# Fitting a nanobody to a plant glutaredoxin domain

How does a binder cover a mostly helical surface where nonpolar side chains lie among polar and charged ones? It has to bury the former, accommodate the latter and fit the contours of both. Here the surface belongs to a glutaredoxin domain-containing protein from Pentapetalae, and the binder is a nanobody (VHH).

Target: MERISEMVSDNPVVIFSKSSCWVSHSIKSLLYGLGANLTVYDLDLITGGYEIEQALRPLGHSPTVPAVFIGGDFAGGAKEIVTLHVNGSLISKL

Starting nanobody: QVQLVESGGGVVQTGDSLMLSCTVSGHIYSINAGGWFRQTPRKQREFVAAIFDIGDAQIYGNSVKGRFTVSRDNAKNMVYLRMNSLKPEDTAVYFCAVEASVYTGGGSLKRESYWGQGTQVTVSS

Structure prediction before any mutation:
Amino acid sequence: MERISEMVSDNPVVIFSKSSCWVSHSIKSLLYGLGANLTVYDLDLITGGYEIEQALRPLGHSPTVPAVFIGGDFAGGAKEIVTLHVNGSLISKL
Amino acid sequence: QVQLVESGGGVVQTGDSLMLSCTVSGHIYSINAGGWFRQTPRKQREFVAAIFDIGDAQIYGNSVKGRFTVSRDNAKNMVYLRMNSLKPEDTAVYFCAVEASVYTGGGSLKRESYWGQGTQVTVSS
């Protein structure tokens, strides 16, 4: 959790993803298209990615990636981000 | 064994419309999300469009917004991409992807991702 806290506090919008996950790519494309200053951590490509993935599981979203943080706060996984977008709420949180 | 087969690709002219279909076959419980990607030689695979089971929410890449429409038919296990106002820049191999809930053999479900083999779309000037 402390490593995640550092990663998300230093950057306006953070997504934890996997390079192999096509759903993560769709969420990245959405966030970029809305003008987000997005920082990407591909957990399959970084040191300690497995430990970060395990630390994300208690947040209760499924699947564990993608996981999006906005302003240091957990915003959700794919389902939650898509829901915010459909409701028109996502752009205002960015 | 789950299989995705794209169809509907071909050679068209600038300004034409084309509809791609993705047929999902095999032992699945449901399709949670469907997506389309495209690739040209020497470039990374580019996100095109996705549709989710949450209110049929749709996401589009910037280069195709307003021209392409993604849709699905759950009764037929199909995902579609309607491409309007095609440009030479849209020339690529188009790949379907799905996230599906599949049976684990013990009566529970697991979410798995699958890719199709791709279908060529060529847009002549």

All structures and outcomes are computed, with each effect judged by a model's assessment of the interface and none measured. Numbering runs sequentially along each chain, without an antibody scheme. Each design is built on, and compared with, the best so far, called the reference.

At the start, the binder's Ala33, Phe37, Ala97 and Trp115 surround the target's Trp22. Binder Phe47 lies against target Ser26 and Ser29, while the CDR2 loop reaches target Val23, Leu30, Lys79 and Val82.

## The binder's CDR2 and position 35

Q: What does F52L, in CDR2, do?

A: It gives a much poorer predicted binder. Phe52 spans the target's Val23 and Val82, whereas leucine reaches only Val82. The smaller side chain probably leaves this space underfilled. The reference stands.

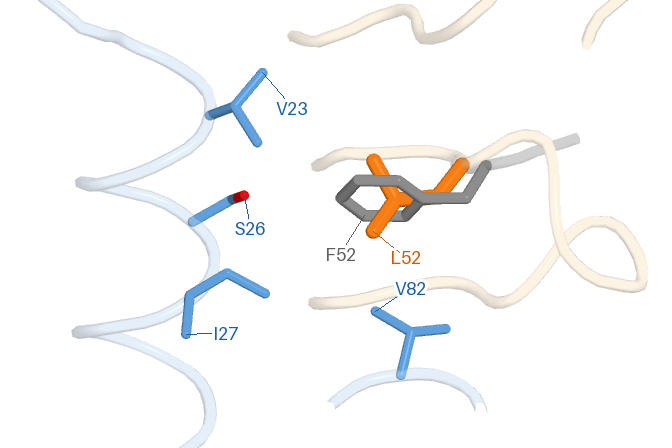
F52L near target Val23, Ser26 and Val82, with the old side chain gray, the new one orange and target residues blue. Each close-up shows one of several predicted models, with close polar atoms joined by dashes; some don't hold up in repeat predictions, and the text doesn't count them.

Q: And F52Y at the same position?

A: This is expected to enhance affinity. Tyrosine keeps the packing on target Val82 and trades the Val23 contact for a hydrogen bond to Ser26. Binder Ser113 also gains a hydrogen bond to target Trp22. A ring tipped with a hydroxyl seems to suit this partly polar spot, and F52Y enters the reference.

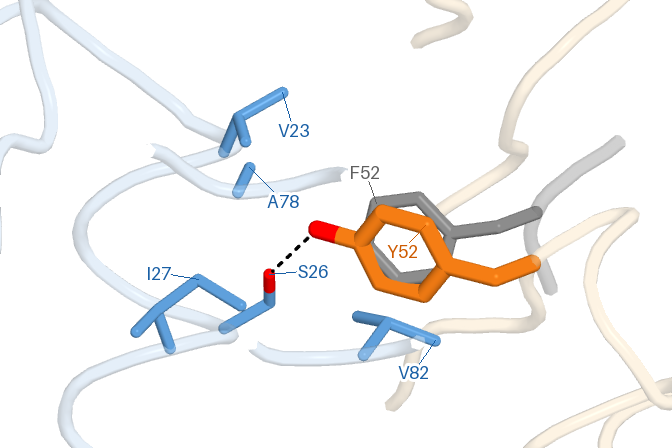
F52Y among target Val23, Ser26, Ile27, Ala78 and Val82.

Q: How does G35T, in CDR1, fare?

A: It is predicted to bind far worse and is dropped. Gly35 only grazes the target's Trp22, and with threonine the model cannot place the binder reliably. Glycine may be leaving room that the tryptophan needs.

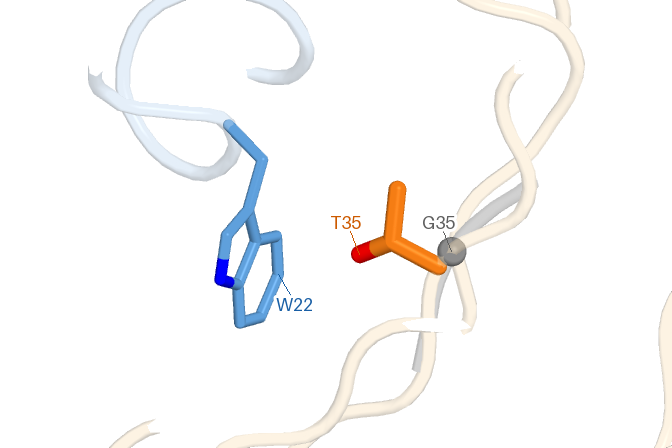
G35T beside target Trp22.

Q: What follows from A57P in CDR2?

A: The design comes out behind in the prediction and is set aside. Proline presses on target Val82 and Val86, which alanine only brushes. However, binder Glu99 loses its contact with target Val23, and Ser113 its bond to Trp22. Proline's constrained backbone may shift the overall fit.

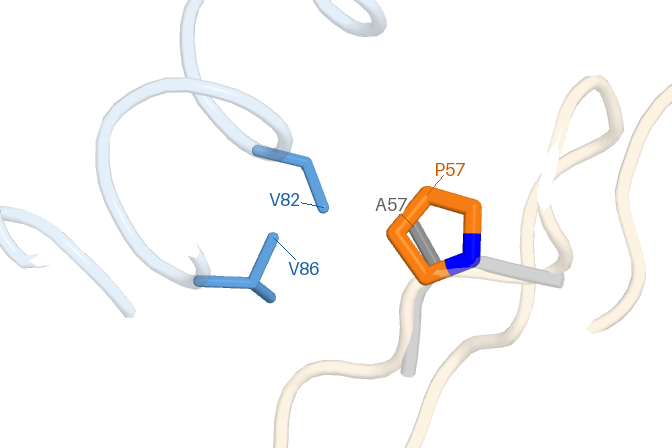
A57P by target Val82 and Val86, with the old binder laid onto the new pose.

Q: What about G35Y + Y52F?

A: The pair underperforms badly in silico and is not kept. The binder docks differently, moving position 35 from the edge of target Trp22 onto Val82 and Val86. Phe52 touches target Ser26 and Val82 but cannot form tyrosine's hydrogen bond. Crowding at 35 could explain the new pose, though the two changes are not separated.

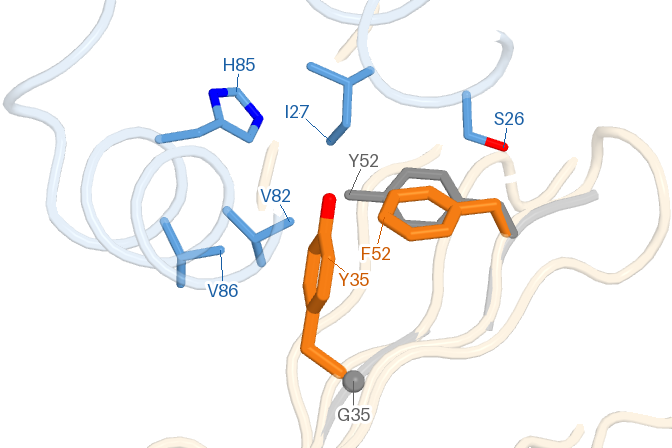
G35Y + Y52F near target Ser26, Val82 and Val86, with the old binder laid onto the new pose.

## The base of CDR3

Q: Does V98M alter the prediction?

A: Predicted binding is essentially unchanged, so valine stays. Both residues hydrogen-bond to target Trp22 through the backbone, which probably makes the side chain less important. Binder Ser113 loses its bond to Trp22 at no evident cost.

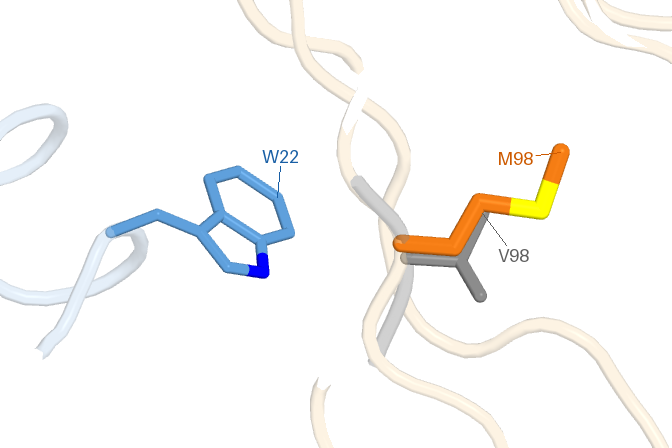
V98M beside target Trp22.

Q: What happens with A97Y, one position earlier?

A: It is expected to reduce affinity sharply and is discarded. Tyrosine rests on target Trp22 as alanine does, but binder Val98 loses its backbone bond to that residue and Glu99 leaves target Val23. The large ring likely pushes its neighbors out of place.

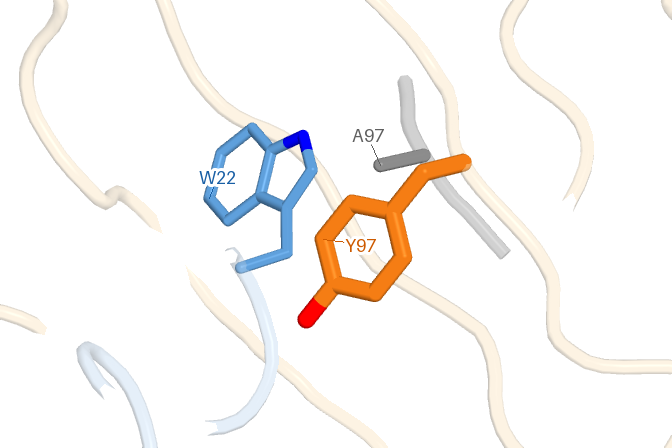
A97Y beside target Trp22.

## CDR2 and CDR3 across the helices

Q: How does Y52G + I54L, both in CDR2, compare?

A: It is a far poorer predicted binder, and the reference holds. Tyr52 normally engages target Ser26 and Val82, and Ile54 lies on Lys79 and Val82. The variant has no dependable pose. Losing the ring is a plausible cause, but I54L is not tested alone.

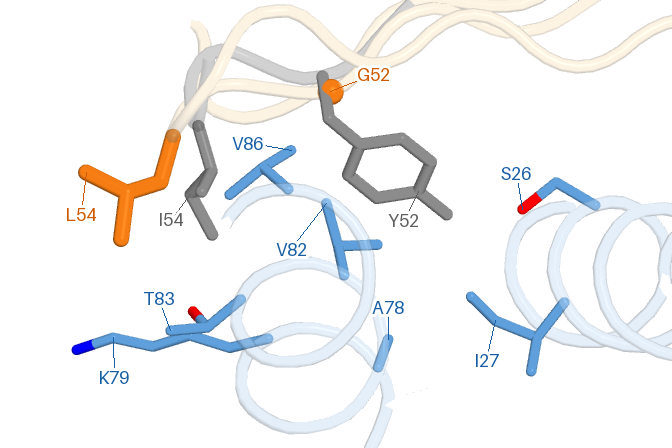
Y52G + I54L near target Ser26, Lys79 and Val82, with the variant laid onto the earlier design's pose.

Q: What is the effect of Y52I + R111N, in CDR2 and CDR3?

A: The design comes out far behind in the prediction and is dropped. Ile52 has no bond to target Ser26 and hardly reaches Val82, while binder Ser113 loses its bond to Trp22. Asn111 removes a positive charge near target Lys79 but makes no lasting contact. Any electrostatic relief is probably outweighed by the missing ring.

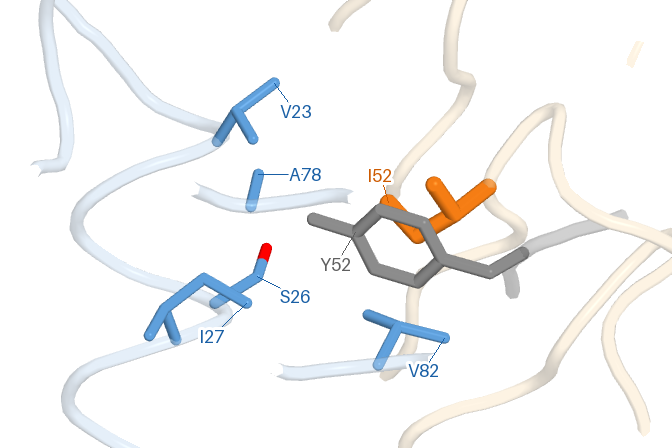
Y52I among target Val23, Ser26, Ile27, Ala78 and Val82.

Q: What do A50M + S113Y, in the same two loops, produce?

A: This pair is predicted to bind much worse and is not retained. Met50 packs against target Trp22 and Ser26, which alanine only skims. Tyr113 replaces serine's hydrogen bond to Trp22 with packing on target Cys21, Trp22 and Val23, and binder Glu99 loses Val23. Either larger side chain might overcrowd the site despite the added contact.

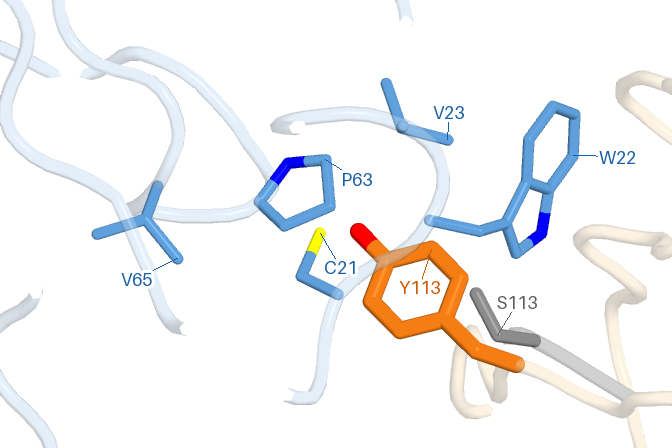
S113Y near target Cys21, Trp22, Val23 and Pro63.

Q: Where does Y52F + V98P land?

A: It underperforms by a wide margin in silico, leaving the reference unchanged. Phe52 keeps target Val82 but loses the Ser26 bond. Pro98 retains the backbone bond to target Trp22 and binder Ala97 gains one, while Ser113 loses its own. The missing hydroxyl likely contributes, and proline may also strain CDR3.

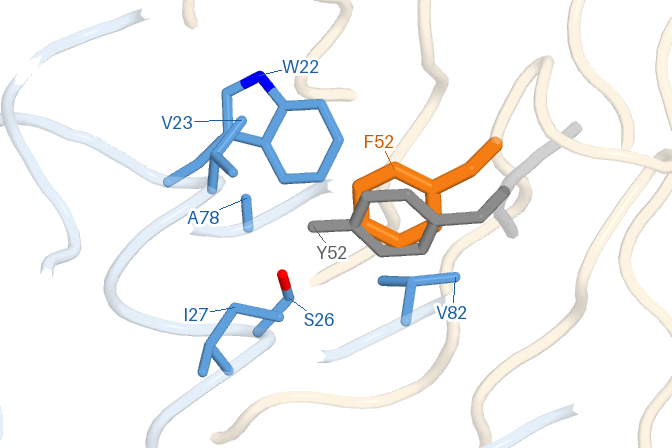
Y52F near target Trp22, Val23, Ser26 and Val82.

## The rim and center of the site

Q: What does S101E + R111P do in CDR3?

A: It makes a better predicted binder, and both changes join the reference. Arg111 holds a positive charge near the target's Lys79. Proline removes that charge and settles against target Pro63, which binder Glu99 now also touches. Glu101, like the serine before it, has no consistent contact in this model. Less repulsion and new packing could explain the gain, but neither change is isolated.

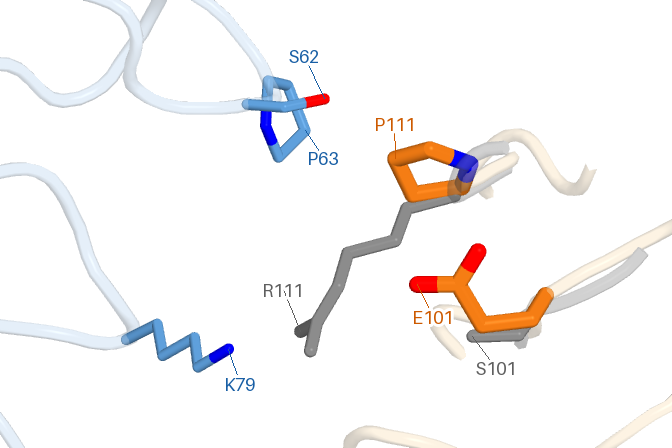
S101E + R111P near target Ser62, Pro63 and Lys79.

Q: What comes of A33W + I54E, in CDR1 and CDR2?

A: The pair is expected to reduce affinity greatly and is rejected. Ala33 touches only target Trp22, while tryptophan also reaches Val23, Ala78, Lys79 and Val82. Glu54 gives up isoleucine's packing on target Lys79, Val82, Thr83 and Val86. Binder Ile59, Pro111 and Ser113 lose contacts too. The ring may wedge the partners apart, or glutamate may suit the largely nonpolar patch poorly.

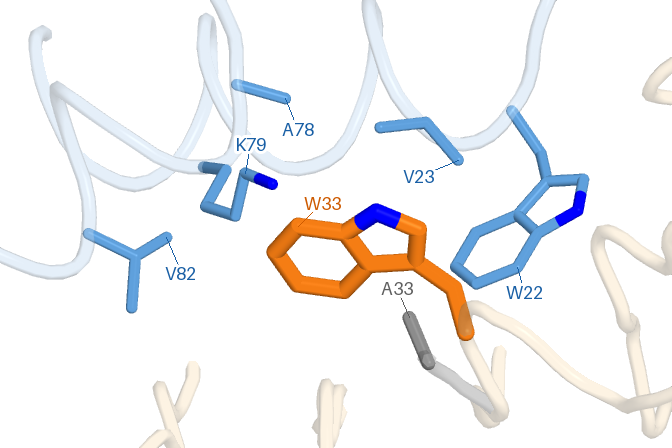
A33W among target Trp22, Val23, Ala78, Lys79 and Val82.

Q: How does A57L + A97T, in CDR2 and CDR3, perform?

A: It outperforms the reference in silico and replaces it. Leu57 extends alanine's glancing contact into packing on target Val82, His85 and Val86, without proline's backbone constraint. Thr97 stays against target Trp22 and adds a hydrogen bond, apparently being small enough to fit where tyrosine does not. Either change, or both, may be responsible.

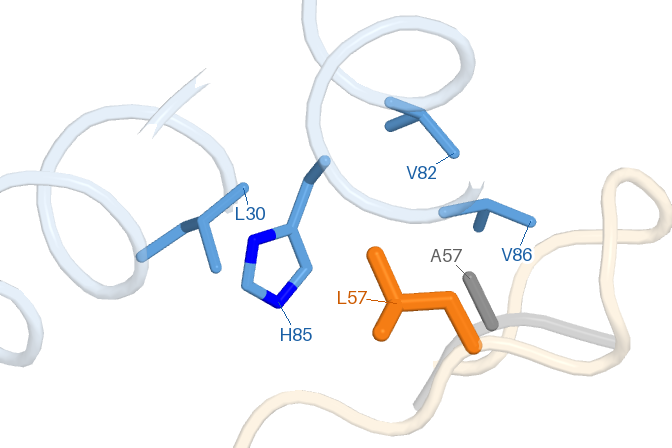
A57L near target Leu30, Val82, His85 and Val86.

Q: What about G55K in CDR2?

A: It comes out level in the prediction, and glycine stays. Lysine lies against target Val86, which glycine scarcely meets. The contacts do not explain why this brings no gain.

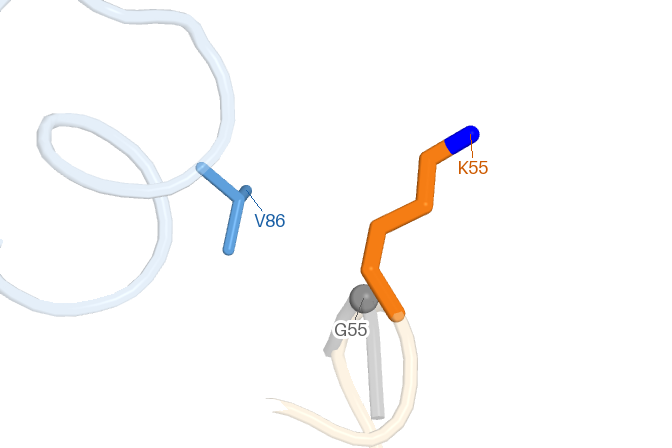
G55K beside target Val86.

Q: What is the result of G35F + I59W, in CDR1 and CDR2?

A: The design is predicted to bind far worse and is not adopted. In the reference, Gly35 borders target Trp22 and Ile59 covers Ser26, Ser29 and Leu30. With both enlarged, no reliable pose emerges. This fits the idea of limited room at 35, though Trp59 may share the cost.

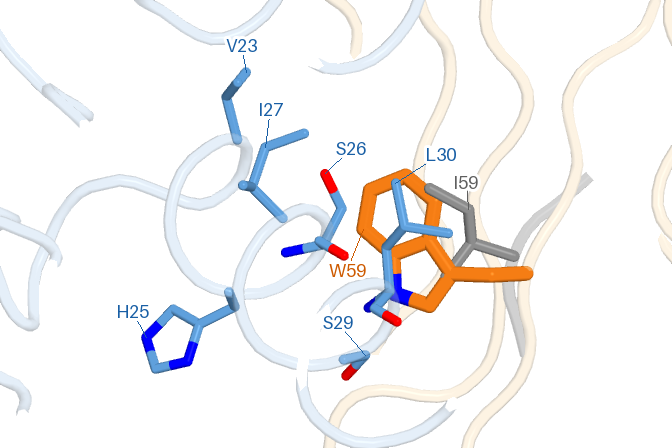
I59W near target Ser26, Ser29 and Leu30, with the variant laid onto the earlier design's pose.

## The whole interface

The best design carries F52Y + A57L + A97T + S101E + R111P. It is a far better predicted binder than the start, with a confidently modelled interface in which binder Glu101 now forms a salt bridge with target Lys79.

Final nanobody: QVQLVESGGGVVQTGDSLMLSCTVSGHIYSINAGGWFRQTPRKQREFVAAIYDIGDLQIYGNSVKGRFTVSRDNAKNMVYLRMNSLKPEDTAVYFCTVEAEVYTGGGSLKPESYWGQGTQVTVSS

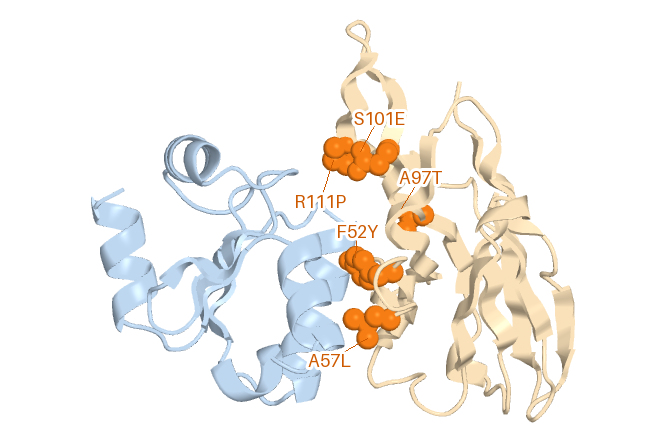
The final complex, with the target pale blue, the binder pale orange and side chains that differ from the start as orange spheres.

The predictions favor enclosing the target's Trp22 with the binder's framework aromatics, Phe37 and Trp115, and small residues: Ala33, Gly35 and the hydrogen-bonding Thr97 and Ser113. Tyrosine is the best-supported choice at binder position 52, linking target Ser26 to Val82. Aliphatic side chains at 54 and 57 cover the target's Val82 and Val86, while Phe47 and Ile59 cover the stretch from Ser26 to Leu30. Near target Lys79 and Pro63, the predictions favor glutamate at 101 paired with proline at 111.

They disfavor a side chain at 35, loss of the ring or hydroxyl at 52, proline at 57 and a large aromatic at 97. Added bulk at 33, 50, 59 or 113, glutamate at 54 and proline at 98 also warrant caution, although each appears only alongside another change.